# Minibinder design against a Micrococcaceae SPOR domain-containing protein

A tryptophan in a loop just beyond the end of a β-strand is the landmark of this site on a SPOR domain-containing protein from Micrococcaceae. Beside it lies a sheet surface offering both hydrophobic side chains and hydrogen-bonding groups. All structures here are models, and every effect on binding is a computed estimate that no experiment has checked.

Target sequence: MKAYSTQTERAYDSWEDLVAEEANGYGVVVMMQAESLKSGRPQTYSRLIGPFDDQKKARNKAAAVRRAWKRAKDRDPRIKLLGVSVEPIWPDLRFGTRD

Starting binder: HLSRAEKVQRQVIALAHQLVLNAASRLRNTPPEERRRRAREIGELYEEYFEDLLELLREAEPEDDEEREFREASIEAVRNQRDIFRDLIREFER

Co-folded model of the target and the binder:
Amino acid sequence: MKAYSTQTERAYDSWEDLVAEEANGYGVVVMMQAESLKSGRPQTYSRLIGPFDDQKKARNKAAAVRRAWKRAKDRDPRIKLLGVSVEPIWPDLRFGTRD
Amino acid sequence: HLSRAEKVQRQVIALAHQLVLNAASRLRNTPPEERRRRAREIGELYEEYFEDLLELLREAEPEDDEEREFREASIEAVRNQRDIFRDLIREFER
């Protein structure tokens, strides 16, 4: 058994199968790096924004994040966007914005 | 644009975040008298899930320095979520 959903208590052959069966919404994954002012070493952080019940809404949000990032980079070039992507997620999990 | 490896890595990051959110939701919805026991159960099981996700990232084969940096950043991102998860579990085990 390679993956087990604690949400539905079902077993799957892989994580991909679990996501394919149980995901019914979208989230935006944002990965960023910024130089730590204390250590001078890059620090990685990530965010998951959502849920979105419509892929187009998630894509629109991803585009908005990319635009906001461009403005932030102009202000502080030590900040690096590693990527923004739209990923399938479980809409029954509540995080970030509601309604 | 994104390589196949980078796309898989971003999906893994989404999964790591969802594990934390799922654990928090399940524990908050558990009756108070059962939370310590349930936190122990979720703690043991989800540690295995985080190790599975980290192994998926370590098995990635980067083709250049940019992909190698992204893999290392992804590993750090998943470890950050695991740290948040561990803090959550400790809170409910008290």

The binder has 94 residues in three helices. Helix 1 lies across the target's sheet and reaches target W90, helix 2 meets the target's N-terminal region, and helix 3 sits by target T44 and L82. Each candidate makes replacements in the reference, the best binder so far, and is compared with it. The starting binder is the first reference.

Candidate 1. Q18E is strongly disfavored by the calculation. Binder Q18, in helix 1, lies among target L48, I89, W90 and L93 and hydrogen-bonds to the W90 backbone. The variant has no reliable modeled placement. Glutamate keeps the shape but cannot donate a hydrogen bond, and its charge probably suits these hydrophobic neighbors poorly.

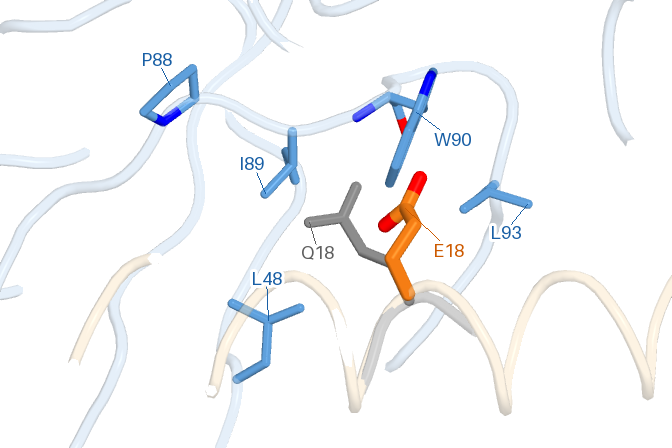
Q18E overlaid on the reference pose near target L48, I89, W90 and L93, with the old side chain gray, the new one orange and target residues blue. The close-ups each come from a single predicted structure, whose polar contacts are dashed; some don't hold up in repeat predictions, and the text doesn't count them.

Candidate 2. Q18L, L21H, N22D and A73E together give a large predicted loss. The model cannot place this binder with confidence, so no replacement can be singled out. Leucine gives up the bond from binder Q18 to target W90. Charges also arrive at binder N22, which bonds to target T6, and at binder A73, which grazes target M31 and L82.

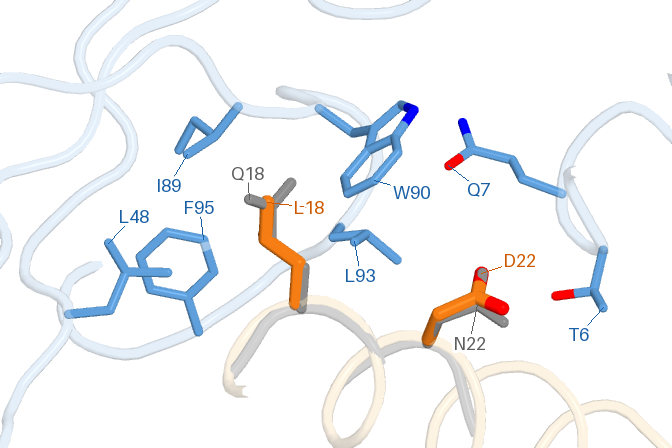
Q18L and N22D overlaid on the reference pose near target T6, L48, W90 and L93.

Candidate 3. Q11L, A14V, L15A and A73L are predicted to impair binding. Binder L11 gains contact with target V19 and P88, V14 stays against target E87, and L73 meets target T44 and L82. However, binder A15 keeps target W90 while losing W15 and V19, and binder I13 slips off target V29. The new contacts apparently do not repay those lost.

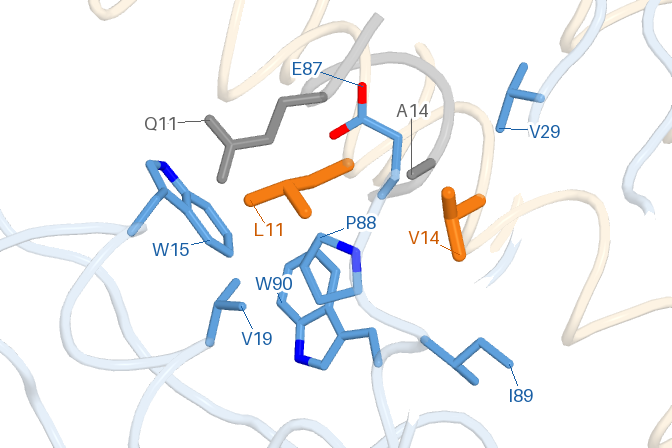
Q11L and A14V beside target V19, E87, P88 and W90.

Candidate 4. With K7R, I13A, A14I and E76D, the predicted loss is large, and no dependable complex emerges. Binder K7 has no lasting target contact to lose. Alanine cuts back binder I13, which covers target V29 and M31, while isoleucine adds bulk against target E87. Aspartate shortens binder E76, which bonds to target T44. Any of these could contribute.

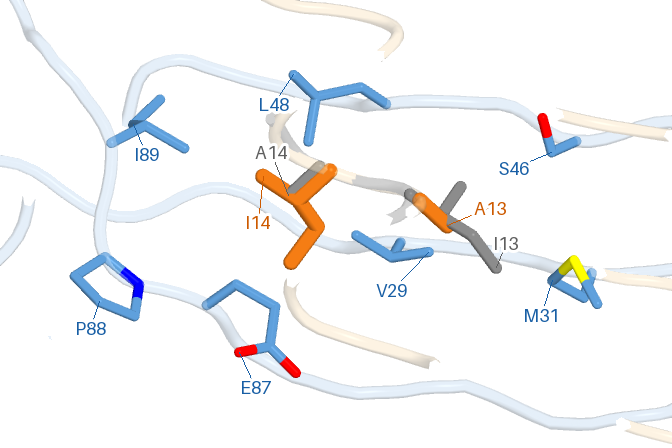
A14I and I13A overlaid on the reference pose near target V29, M31 and E87.

Candidate 5. Y46Q is predicted to impair binding severely. Binder Y46, in helix 2, rests against target T6 and hydrogen-bonds to it. Glutamine can also form hydrogen bonds but lacks the ring and its reach. That may explain the result, although the variant's placement is too uncertain to show it.

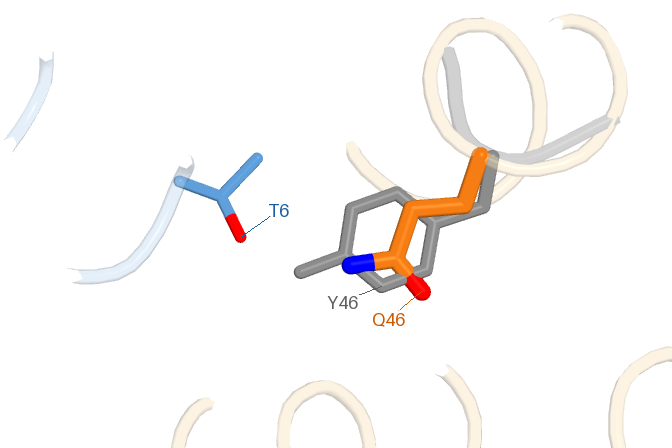
Y46Q overlaid on the reference pose beside target T6.

Candidate 6. The calculation strongly disfavors A73Q. Binder A73, in helix 3, only brushes target M31, Q33, T44 and L82, and the glutamine variant finds no convincing position on the target. Such light contact may mark a tight gap with little room for a longer side chain.

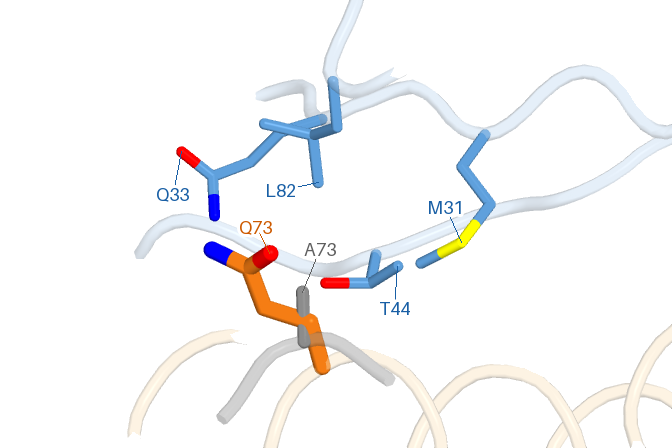
A73Q among target M31, Q33, T44 and L82.

Candidate 7. I13F, R26K, L45I and D52Y bring a large predicted loss, with no trustworthy binding arrangement. Phenylalanine puts a rigid ring where binder I13 fits against target V29 and M31. The others alter the face toward the target's N-terminal region, where binder R26 bonds to the target T6 backbone, L45 touches target Y4, and D52 skims target K2 and W15. Their effects cannot be separated.

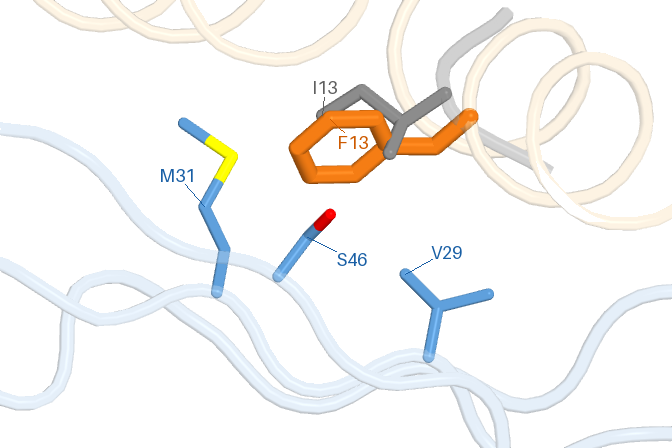
I13F beside target V29, M31 and S46.

Candidate 8. The combination of Q11F, Q18L, Y49I and L56F is heavily disfavored by the calculation, which leaves its placement unresolved. Side chains able to bond to the target backbone disappear at binder Q18 (to W90) and Y49 (to Y4). Rings enter at binder positions 11 and 56, which touch the target only lightly. Added hydrophobic bulk does not seem to compensate.

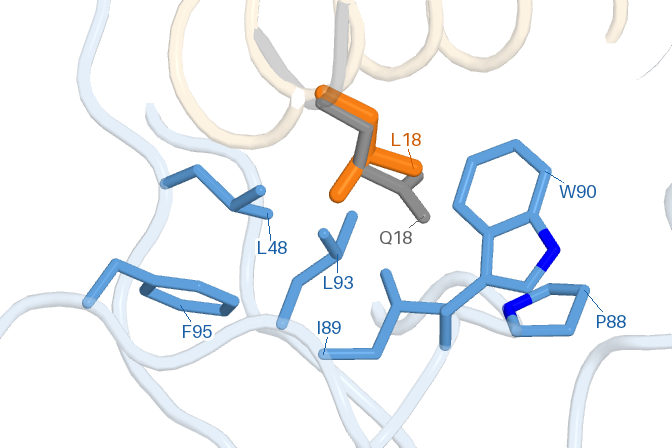
Q18L overlaid on the reference pose near target L48, I89, W90 and L93.

Candidate 9. R26Y, Y46H, Y49F and A73S are predicted to impair binding greatly. Binder R26 and Y46 both bond to target T6, and phenylalanine lacks the hydroxyl with which binder Y49 bonds to target Y4. Serine adds a polar group near target M31 and L82. Disturbing several polar contacts at once is a plausible cause, but there is no reliable complex to inspect.

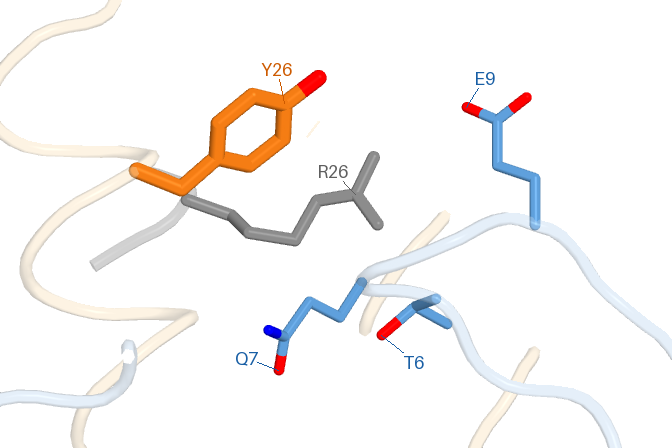
R26Y overlaid on the reference pose near target T6, Q7 and E9.

Candidate 10. For Q11M, L15R, Y49W and A77G, the calculation returns a large predicted loss and an uncertain placement. Arginine brings charge to where binder L15 nestles against target W15, V19 and W90, and tryptophan enlarges binder Y49 beside target Y4. Binder Q11 and A77 make only faint contacts, though glycine may loosen helix 3. The individual contributions are unknown.

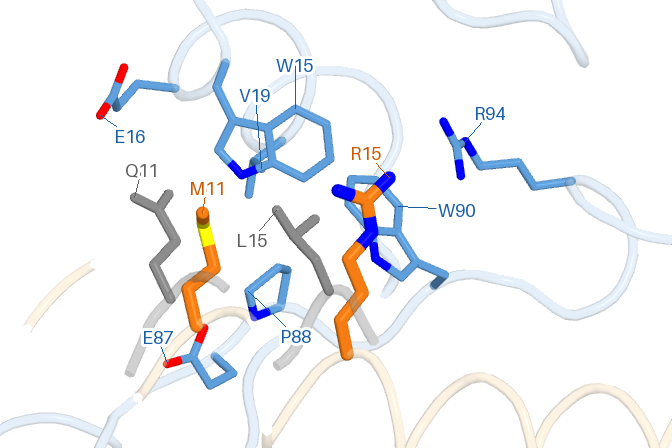
L15R and Q11M near target W15, V19, P88 and W90.

Candidate 11. Q18A produces a large predicted loss. Binder A18 just reaches target L48, while the contacts with target I89, W90 and L93 and the backbone hydrogen bond are gone. Together with Q18E, this suggests that the position needs both glutamine's length and its neutral amide.

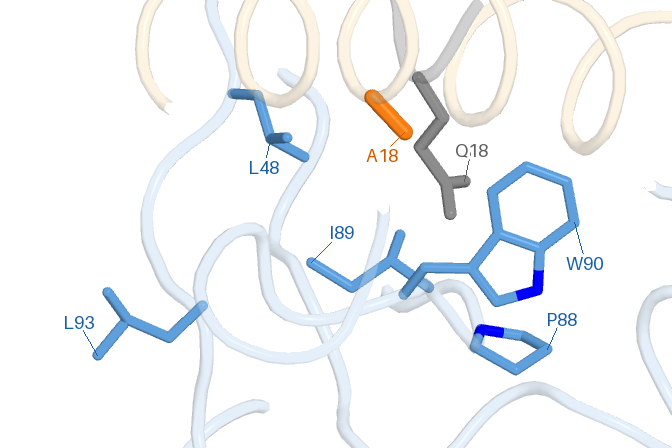
Q18A beside target L48, I89, W90 and L93.

Candidate 12. A14W is sharply disfavored by the calculation, and the binder no longer settles into a credible position. Binder A14 already lies against target E87 with only a methyl group. An indole there probably holds helix 1 away from the sheet.

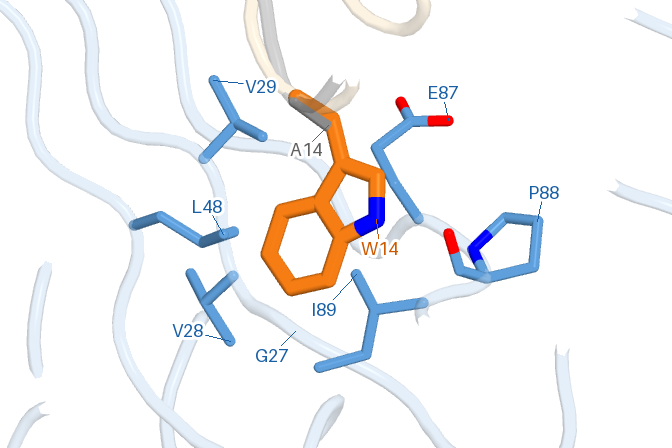
A14W overlaid on the reference pose near target V29, L48, E87 and I89.

Candidate 13. E76L is predicted to impair binding. Binder E76, in helix 3, leans on target T44 and hydrogen-bonds to both its side chain and its backbone. Leucine can form neither bond and keeps only a glancing contact, which likely accounts for the difference.

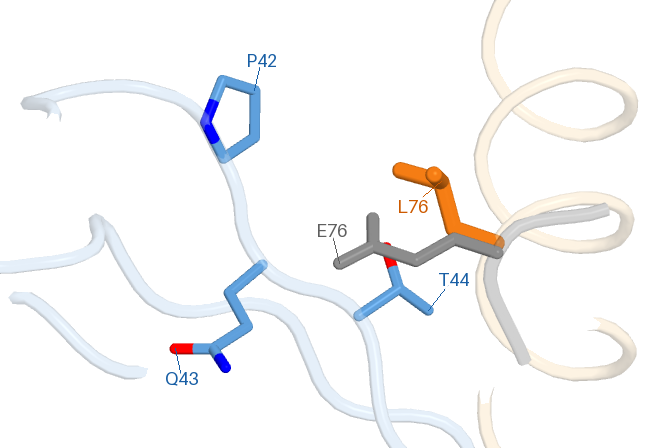
E76L beside target P42, Q43 and T44.

Candidate 14. A73L alone gives a large predicted loss. Leucine makes firmer contact with target L82 than alanine does, and binder Q11 gains contact with target P88, so the contacts do not explain the result. Crowding is a possible cause, as with A73Q. Candidate 3 contains the same replacement and fares less badly, so its cost seems to depend on context.

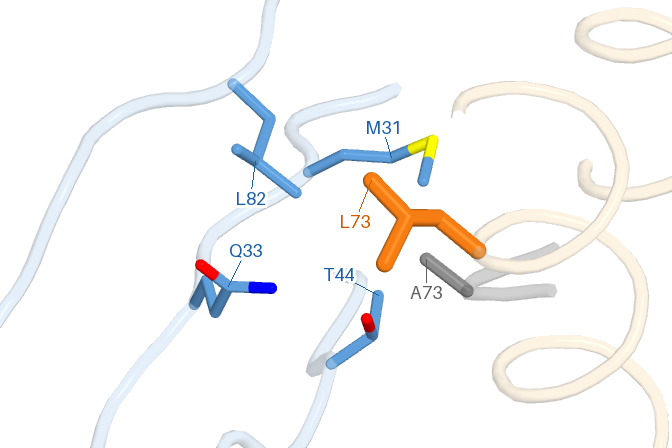
A73L among target M31, Q33, T44 and L82.

Candidate 15. The calculation disfavors E76A. Like leucine, alanine loses the hydrogen bonds from binder E76 to target T44 and hardly reaches it. Similar outcomes for a small and a large nonpolar side chain point to the carboxylate as the useful feature.

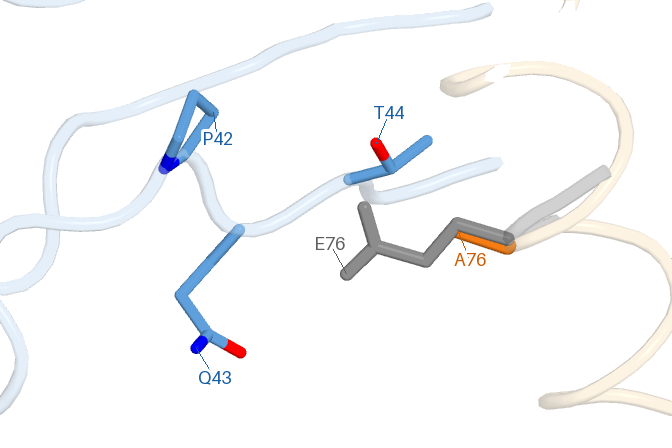
E76A beside target P42, Q43 and T44.

Candidate 16. K7Q is predicted to improve binding. Binder K7, early in helix 1, has no persistent target contact, and glutamine only grazes target E87. Elsewhere, binder N22 gains contact with target F95 and binder Y49 with target T6. The local contact explains little, and a subtle shift of the whole binder may be responsible. This candidate becomes the reference.

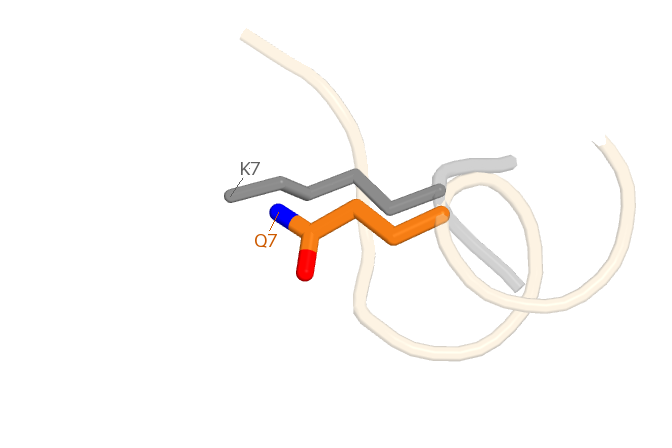
K7Q, with no target residue close enough to be drawn.

Candidate 17. R10M, Q11G, L21R and Y49A, added to K7Q, give a predicted gain. Binder R10 rests only on target G83, whereas methionine spreads over target V29, M31, G83, V84 and S85. Binder L21 touches target L93, while arginine lies along target L48 and bonds to the backbone of L48 and G50. Binder L2 and A73 also gain contact with target G83 and M31, respectively, and binder N22 with target D92. In exchange, binder G11 gives up glutamine's bond to the target P88 backbone, and A49 lets go of target Y4, T6 and W15. Binder R4 loses a salt bridge to target E16, and binder E55 leaves target M1. A closer fit to the sheet appears to outweigh these losses, though no single replacement can take the credit. All four are kept.

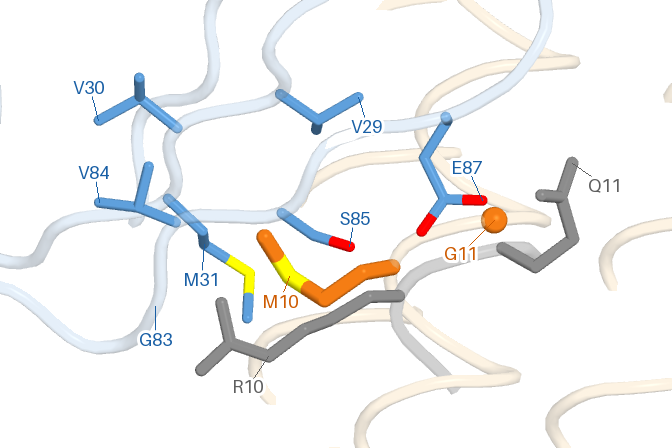
R10M and Q11G near target V29, M31, G83, V84, S85 and E87.

The best design overall is candidate 17, carrying K7Q, R10M, Q11G, L21R and Y49A. The calculation favors it by a wide margin over the starting binder and models its interface with confidence.

Final binder: HLSRAEQVQMGVIALAHQLVRNAASRLRNTPPEERRRRAREIGELYEEAFEDLLELLREAEPEDDEEREFREASIEAVRNQRDIFRDLIREFER

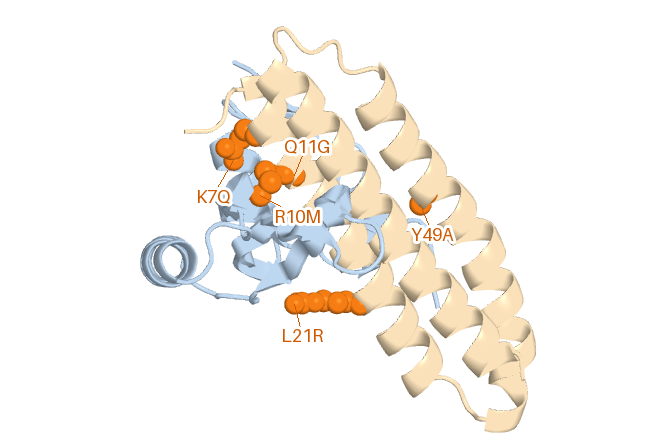
The whole final complex, with the target pale blue, the binder pale orange and side chains that differ from the start as orange spheres.

The predictions favor a binder that holds the target's sheet and neighboring loops with helices 1 and 3. Hydrophobic side chains at binder M10, I13 and F70 cover the patch around target V29, M31 and L82. Polar side chains surround that patch: in the final model, binder Q7 bonds to target S85 and E87, H17 to target S46, Q18 to the target P88 and W90 backbone, R21 to the target L48 and G50 backbone, and E76 and N80 to target T44. Helix 2 makes no steady contact in that model, although Y46Q is costly in the starting design.

Single replacements give the clearest support for glutamine at binder position 18, glutamate at 76, and alanine at 14 and 73. The predictions argue against charging or shortening position 18, making 76 nonpolar, or forcing bulky side chains into the close approaches at 14 and 73.